A phenylalanine sits at the start of an exposed strand of TsaE, a bacterial protein involved in making the tRNA modification threonylcarbamoyladenosine. That strand and the helix beside it form the target site for a 68-residue minibinder.

Target sequence: MIPDFTMKRKTKNARETKALAKQILKNHPKHKIWLLYGDLGAGKTTFVKGLGRALGLRESQIKSPTFTFVVEFEPLIHYDLYRLDALDDLTLELLNEHLATGKRVVIEWPEKIERHLTLPHLKIRFSHEGGDQRSIEIS

Starting binder: MRPRLLDVAVREEVDRDGRRRFIFGFRFRFPDRDDDDDDRRRRRSVRYYVLSDDIRDPRRRARRLARA

Predicted structure:
């Protein structure tokens, strides 16, 4: 039997998506690993801006990385694996070092690394619902 | 207002084809206009990690990251 951990939310705009990140942080303080799934423009980076703000960062510090695949802040480490062609030992070593710090790690495009995670984590899936609306599923 | 580059770290791996792959770690300290917060928080840095197959341009990469 699998317990029902799925929570579904709809958001109307970027502000609500950012606010949801704060709510999830409050509700899941022990989950240090957050995996963000969804297509380009589905709200993942907007969500990370909300998370970062809830952790004391300025939103301007959090940007969609074009050439950067990892940014480490004091309260939060942000991975974006969109451009990673294949998982390599260098990336796994870096991830393991970051996980050992105890900092919260949020990973956009986690498909290539998810099967290598043995620690508890949140899966957060973003979908378009038409216009500025998003559907966000947490499990 | 430009962030200050504190250090550059390099991690290197050689793949099976003999190609060198790198992760560059660039640590910056960003200036803050307000002095109302805890000094320890303001002294904290941000570290950017970048994949590369070319070791020759870490300073150029750092300048691009600082502008972004």
């Amino acid at each position: 039997m699998i317990p029902d951990f799925t929570m579904k939310r709809k958001t109307k705009n970027a502000r609500e998506t950012k606010a949801l990140a704060k709510q999830i942080l409050k509700n899941h303080p022990k989950h240090k690993i957050w995996l963000l799934y969804g297509d380009l423009g589905a709200g993942k980076t907007t969500f990370v801006k909300g998370l970062g703000r809830a952790l004391g960062l300025r939103e301007s510090q959090i940007k969609s990385p074009t050439f950067t695949f990892v940014v480490e802040f004091e309260p939060l480490i942000h991975y974006d694996l969109y451009r990673l062609d294949a998982l390599d030992d260098l990336t796994l070593e870096l991830l393991n070092e970051h996980l050992a710090t105890g900092k919260r790690v949020v990973i956009e495009w986690p498909e290539k690394i998810e099967r290598h995670l043995t620690l508890p984590h949140l899966k957060i899936r973003f979908s378009h619902e038409g216009g500025d609306q998003r559907s966000i599923e947490i499990s | 207002m430009r962030p200050r580059l504190l250090d550059v770290a390099v991690r290197e791996e050689v793949d099976r084809d003999g190609r060198r792959r790198f992760i560059f770690g660039f640590r910056f300290r960003f200036p803050d206009r307000d002095d109302d917060d805890d000094d320890r928080r303001r002294r904290r840095s941000v570290r950017y990690y970048v994949l590369s197959d070319d070791i020759r341009d870490p300073r150029r990469r750092a300048r691009r990251l600082a502008r972004a």

All structures and binding outcomes here are computational estimates, and none has been measured.

The phenylalanine is the target's Phe69. The binder's third strand pairs with the target's strand through backbone hydrogen bonds, while its first and second strands reach the target helix around Leu90. Each mutant is built on the working design, the best so far, and compared with it.

What happens if the binder's third strand takes Val46 to Ile and Tyr49 to Leu? Predicted binding is far weaker, and the mutant has no reliable pose. Val46 rests on target Phe73, while Tyr49 lies against target Val70, Leu94 and His98 and hydrogen-bonds to Glu72 and His98. Leucine cannot make those side-chain bonds, a plausible cause, though Ile46 may contribute.

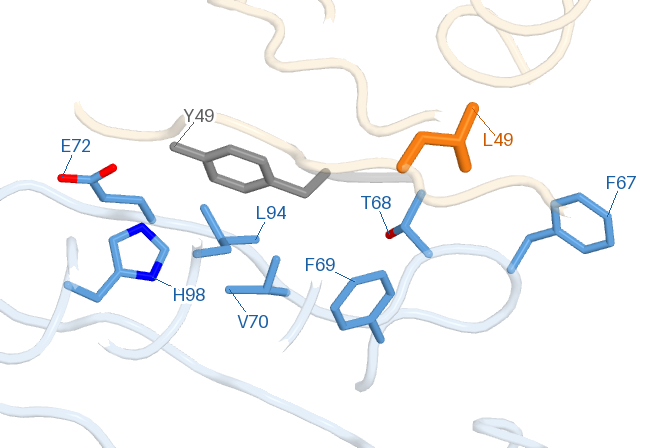
Tyr49 to Leu near target Val70, Glu72, Leu94 and His98, with the old side chain gray, the new one orange and target residues blue. In every panel, a dashed line is a polar contact in that particular model; the discussion ignores those that don't recur across predictions.

How does the second helix respond to Arg61 to Phe and Arg64 to Ala? The pair is predicted to be harmless, but is not kept. Both arginines only graze target Phe67 and neither replacement makes a lasting contact, so there seems little to lose.

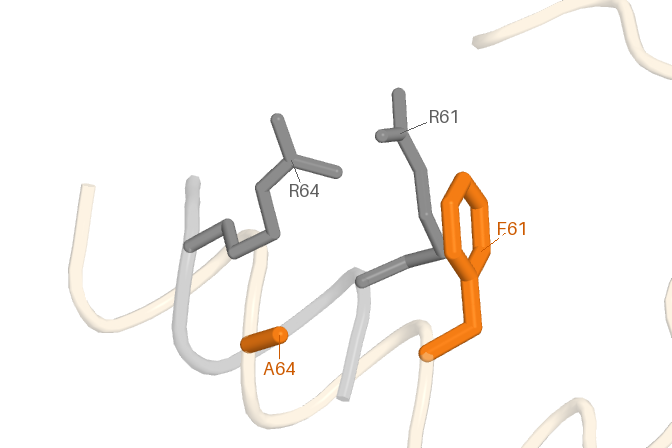
Arg61 to Phe and Arg64 to Ala, with the old binder overlaid on the new pose and no target residue close enough to draw.

What about Arg21 to Asp in the second strand, with Arg44 to Asn in the first helix? Predicted affinity decreases sharply, and the binder cannot be placed with confidence. The arginines only brush target Leu90 and Glu74, respectively, so lost contacts explain little. Asp21 may be repelled by the target's nearby Asp88.

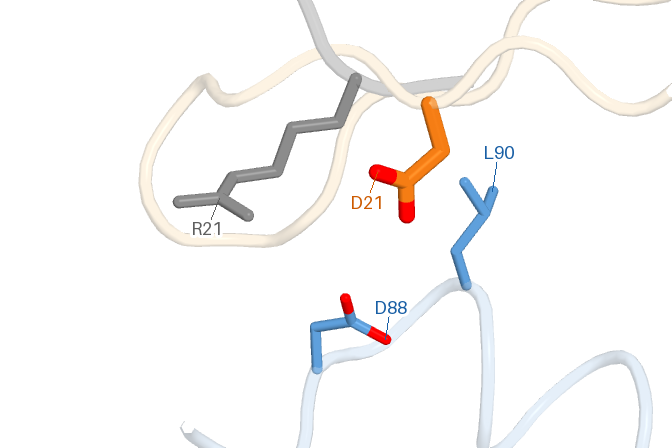
Arg21 to Asp, overlaid on the earlier pose, with target Asp88 and Leu90.

Do Glu13 to Asp in the first strand and Leu51 to Ile in the third make a difference? Predicted binding is about the same, and neither is adopted. Asp13 loses a hydrogen bond to the backbone of target Leu90 but still leans on that residue, and still holds a negative charge near target Asp89. Ile51 covers target Phe69 as leucine does.

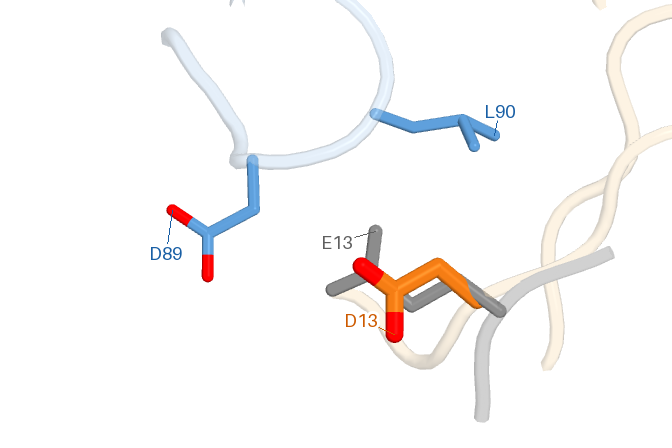
Glu13 to Asp beside target Asp89 and Leu90.

What follows from Glu12 to Ser in the first strand and Arg41 to Lys in the first helix? This mutant comes out ahead in the prediction and becomes the working design. The contacts do not explain why. Position 12 skims target Leu90 either way, and hydrogen bonds from Arg41 to target Gly56 and from Glu13 to target Leu90 disappear.

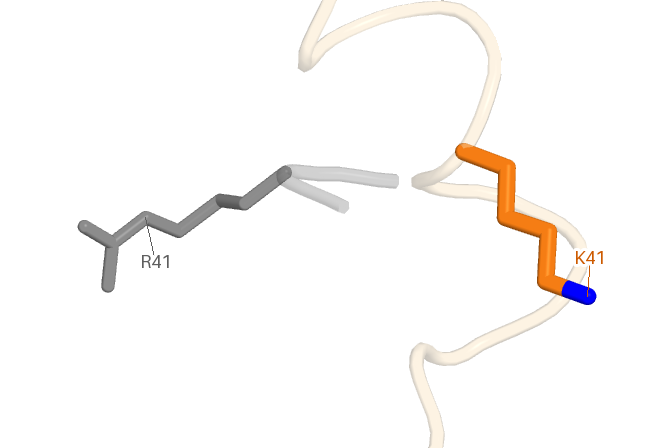
Arg41 to Lys, with the old binder overlaid on the new pose and no target residue within drawing range.

How do Ile23 to Val in the second strand and Tyr49 to Arg fare? They are predicted to be very harmful, leaving the pose uncertain. Ile23 packs against target Phe69 and Leu90, which a shorter valine may reach less well. Arg49 brings a charge to the largely hydrophobic patch that tyrosine covers. Either could be responsible.

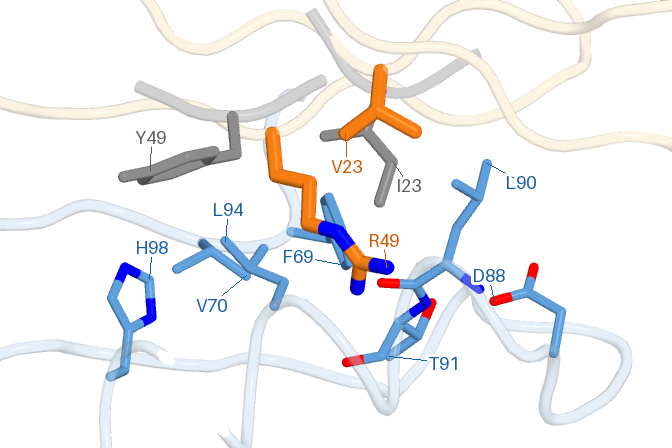
Tyr49 to Arg and Ile23 to Val, overlaid on the earlier pose, with target Phe69, Leu90, Leu94 and His98.

And Arg47 to Tyr with Tyr49 to Asn, both in the third strand? Predicted binding is much weaker, with no dependable pose. Arg47 pairs with target Glu72 through its backbone, which tyrosine could in principle also do. Suspicion therefore leans toward the small, polar Asn49, a poor substitute for an aromatic ring.

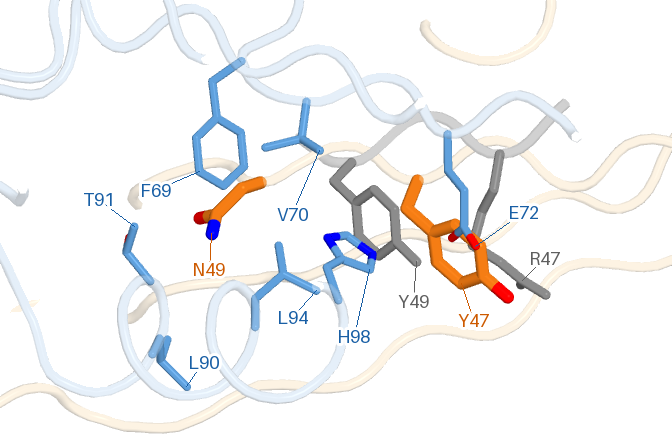
Tyr49 to Asn and Arg47 to Tyr, overlaid on the earlier pose, with target Val70, Glu72, Leu94 and His98.

Where do Tyr49 to Ala and, in the second helix, Leu65 to Arg lead? The mutant falls far behind in the prediction and finds no convincing placement. Alanine removes the ring and hydroxyl, while arginine replaces a leucine that lies on target Phe67. Two hydrophobic contacts probably suffer at once.

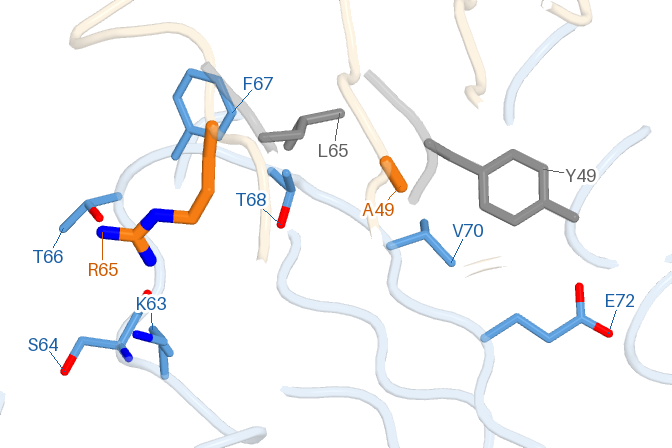
Tyr49 to Ala and Leu65 to Arg, overlaid on the earlier pose, with target Lys63, Phe67, Val70 and Glu72.

What if Glu13 to Thr is paired with Ile23 to Phe? Predicted affinity drops steeply, and the new contacts cannot be trusted. Threonine removes a negative charge near target Asp88 and Asp89, which looks favorable on its face. A rigid ring at position 23, however, may crowd target Phe69 and Leu90.

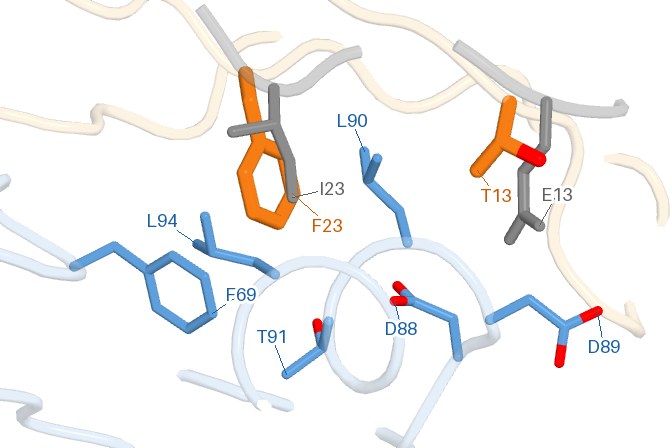
Ile23 to Phe and Glu13 to Thr near target Phe69, Asp88, Asp89 and Leu90.

What comes of Arg11 to Ile in the first strand, together with Arg21 to Lys? Predicted binding is weaker. In the working design, Arg11 forms a salt bridge with target Glu97 and Arg21 forms one with target Asp88. Both vanish, and the packing of Ile11 against target Leu90 and Glu93 apparently does not compensate.

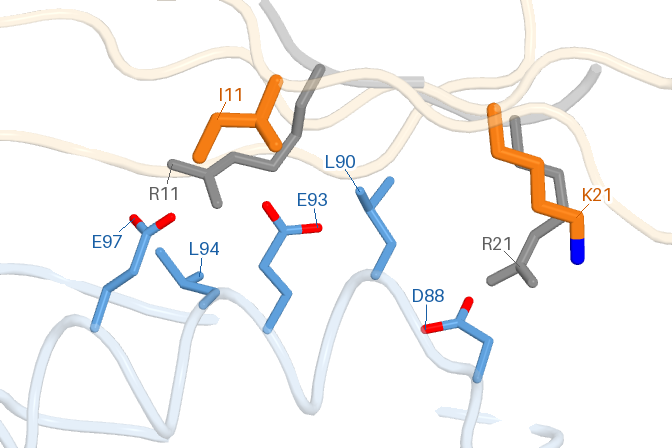
Arg11 to Ile and Arg21 to Lys with target Asp88, Leu90, Glu93 and Glu97.

How about Glu13 to Ile and Val46 to Leu? This pair comes out behind in the prediction, without a trustworthy pose. The original residues touch target Leu90 and Phe73, respectively. Hydrophobic replacements would seem to suit both partners, so shape may be at fault, but the contacts do not settle it.

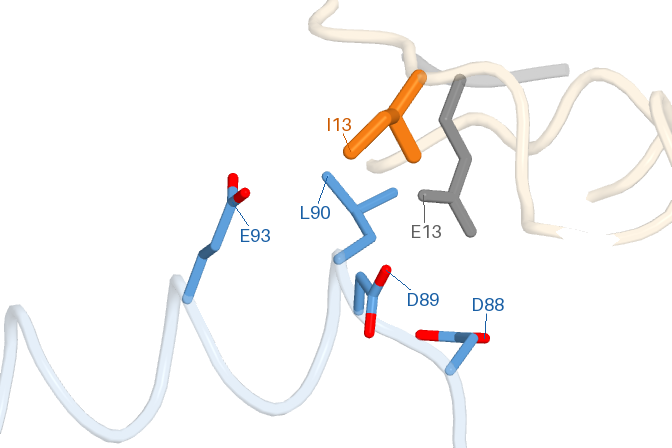
Glu13 to Ile near target Asp88, Asp89, Leu90 and Glu93.

What is the effect of Ser45 to Arg, at the start of the third strand, with Arg64 to His? Predicted affinity decreases greatly, and the binder's position is unresolved. Ser45 lightly touches target Glu72, and Arg64 lies on target Phe67. A long, positive Arg45 might be repelled by target Arg58, though altered packing at position 64 could also matter.

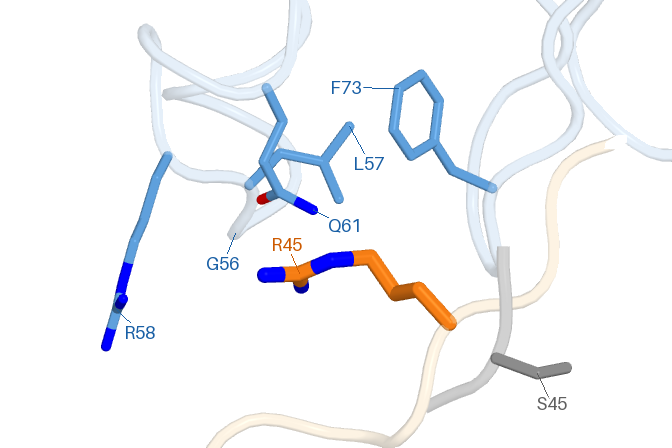
Ser45 to Arg, overlaid on the earlier pose, with target Arg58, Gln61 and Phe73.

How does the binder take Glu13 to Arg and Arg61 to Tyr? Predicted binding is stronger, and both changes are carried forward. Where glutamate faced like charges, Arg13 forms a salt bridge with target Glu93 and lies along Asp89 and Leu90. Tyr61 and the binder's Val50 now pack against target Phe67, although binder Asp32 loses its bridge to target Arg58. Charge matching and aromatic packing may both help.

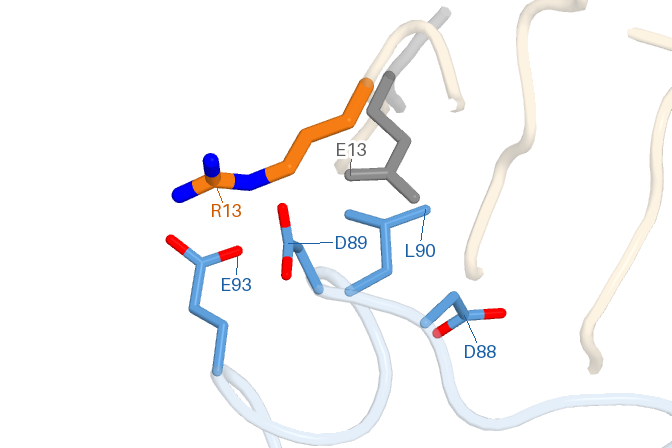
Glu13 to Arg among target Asp88, Asp89, Leu90 and Glu93.

What do Ile23 to Tyr and Arg47 to Lys do? They leave the mutant far behind in the prediction. Tyr23 still meets target Phe69 and Leu90 but loses isoleucine's contact with target Leu94. Lys47 keeps the backbone bond to target Glu72 but not the salt bridge arginine makes in the working design. A ring may again fit poorly at position 23.

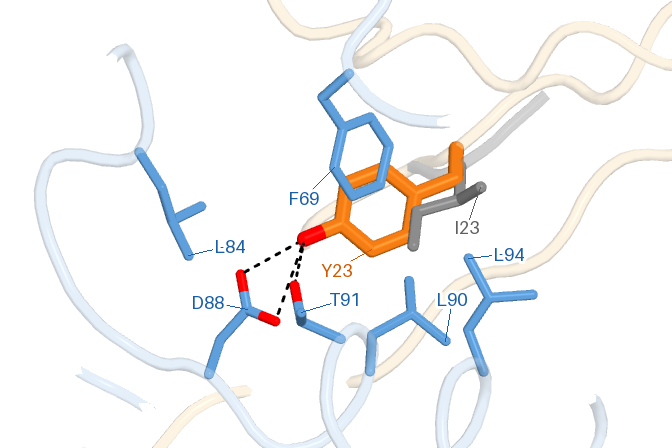
Ile23 to Tyr near target Phe69, Leu90 and Leu94.

And the third-strand neighbors, Arg47 to Ile and Tyr48 to Ala? Together they are predicted to be harmful. Ile47 retains the backbone pairing with target Glu72 but trades the salt bridge for packing. Ala48 gives up tyrosine's hold on target Thr68 and Val71. A new contact between binder Leu65 and target Thr68 seems too little in return.

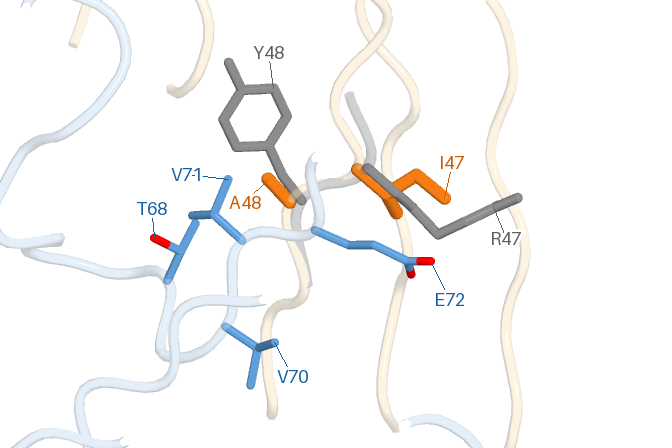
Arg47 to Ile and Tyr48 to Ala with target Thr68, Val70, Val71 and Glu72.

What results from Ser45 to Leu and, at the binder's tail, Ala68 to Leu? Predicted affinity increases, making this the working design. Like serine, Leu45 only skims target Glu72, Phe73 and Glu74. Position 68 gains a backbone hydrogen bond to target Lys63, and binder Arg43 now engages target Leu55 and Gly56. These additions may outweigh binder Arg33 approaching the like-charged target Arg58.

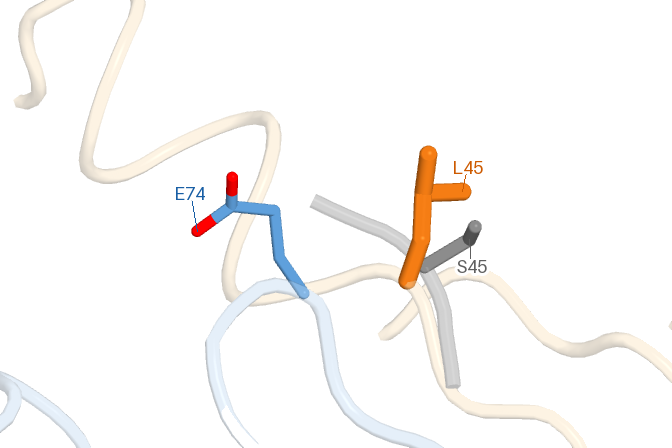
Ser45 to Leu beside target Glu74.

How do Leu51 to Gln and, in the second helix, Pro58 to Ile turn out? The pair is predicted to be helpful and is kept. Gln51 stays against target Phe69 and adds a hydrogen bond to target Thr91, suggesting that a polar tip suits this edge of the patch. Ile58, like proline, makes no stable contact but could affect its helix. Meanwhile, binder Leu68 reaches target Pro65, and binder Arg11 leaves target Leu90.

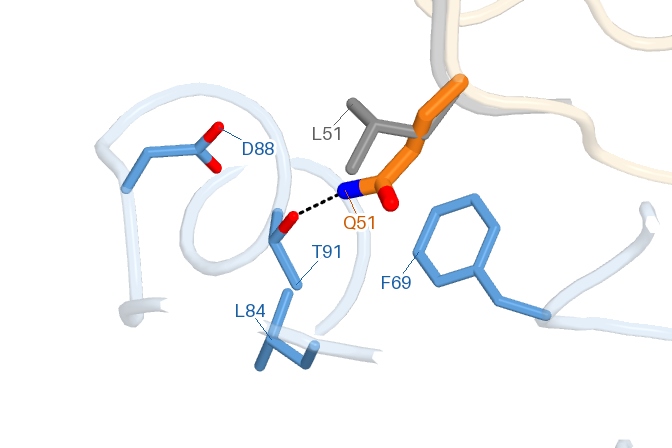
Leu51 to Gln with target Phe69, Leu84, Asp88 and Thr91.

Do Asp38 to Glu in the first helix and Arg59 to Pro in the second matter? Predicted affinity hardly moves, so the working design stands. Neither position holds on to the target before or after, and a salt bridge from binder Arg11 to target Glu93 is lost without evident cost.

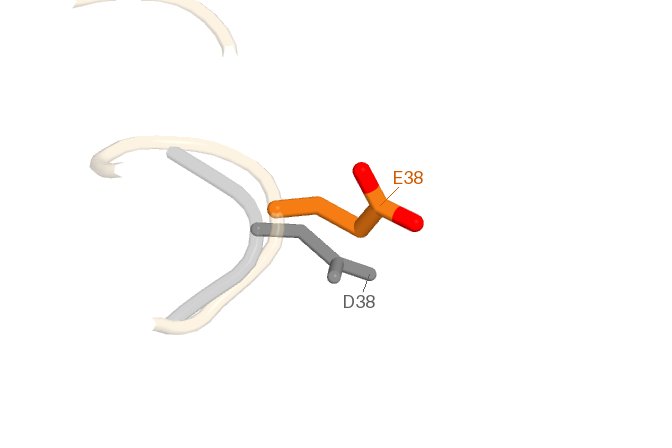
Asp38 to Glu, with no target residue near enough to show.

What about Val8 to Ile in the first strand, with Arg64 to Ala? The mutant comes out level in the prediction and is not adopted. Position 8 has no lasting target contact either way, and alanine still meets target Phe67, suggesting that position 64 needs no long side chain.

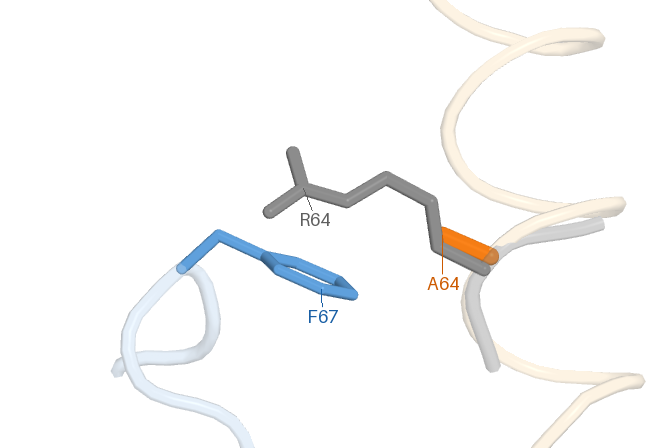
Arg64 to Ala beside target Phe67.

The best design overall carries Glu12 to Ser, Glu13 to Arg, Arg41 to Lys, Ser45 to Leu, Leu51 to Gln, Pro58 to Ile, Arg61 to Tyr and Ala68 to Leu. Its predicted binding is far stronger than the starting binder's, and its interface is modelled with confidence.

Final sequence: MRPRLLDVAVRSRVDRDGRRRFIFGFRFRFPDRDDDDDDRKRRRLVRYYVQSDDIRDIRRYARRLARL

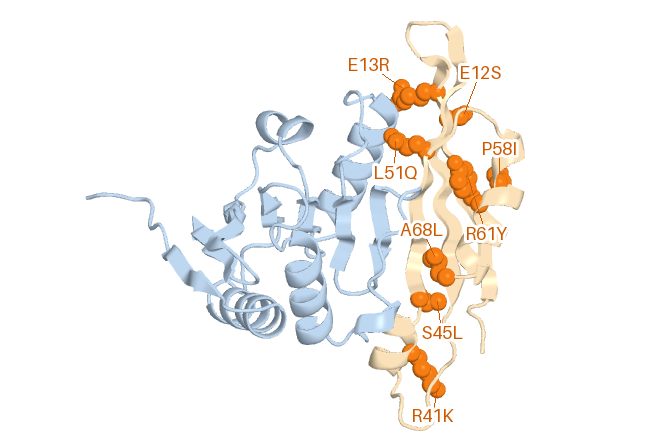
The final complex, with the target pale blue, the binder pale orange and side chains that differ from the start as orange spheres.

Because the changes come in pairs, lessons about single positions are inferences. The predictions favor a binder strand paired with target Phe69 through Glu72. On it, Tyr49 supplies both a ring and hydrogen bonds, supported by a small hydrophobic Val46, a positive Arg47, an aromatic Tyr48 and a polar-tipped Gln51. Beside it, the binder's branched Ile23 fits among target Phe69, Leu90 and Leu94.

Around this core, the predictions favor arginines at binder positions 11, 13 and 21, facing the target's acidic stretch from Asp88 to Glu97, and aromatic or hydrophobic side chains at 61, 65 and 68 against target Phe67 and Pro65. They argue against stripping those salt bridges, placing an acid at binder position 21 or an arginine at 45, and above all replacing Tyr49 or Ile23, since every mutant that alters either has far weaker predicted binding.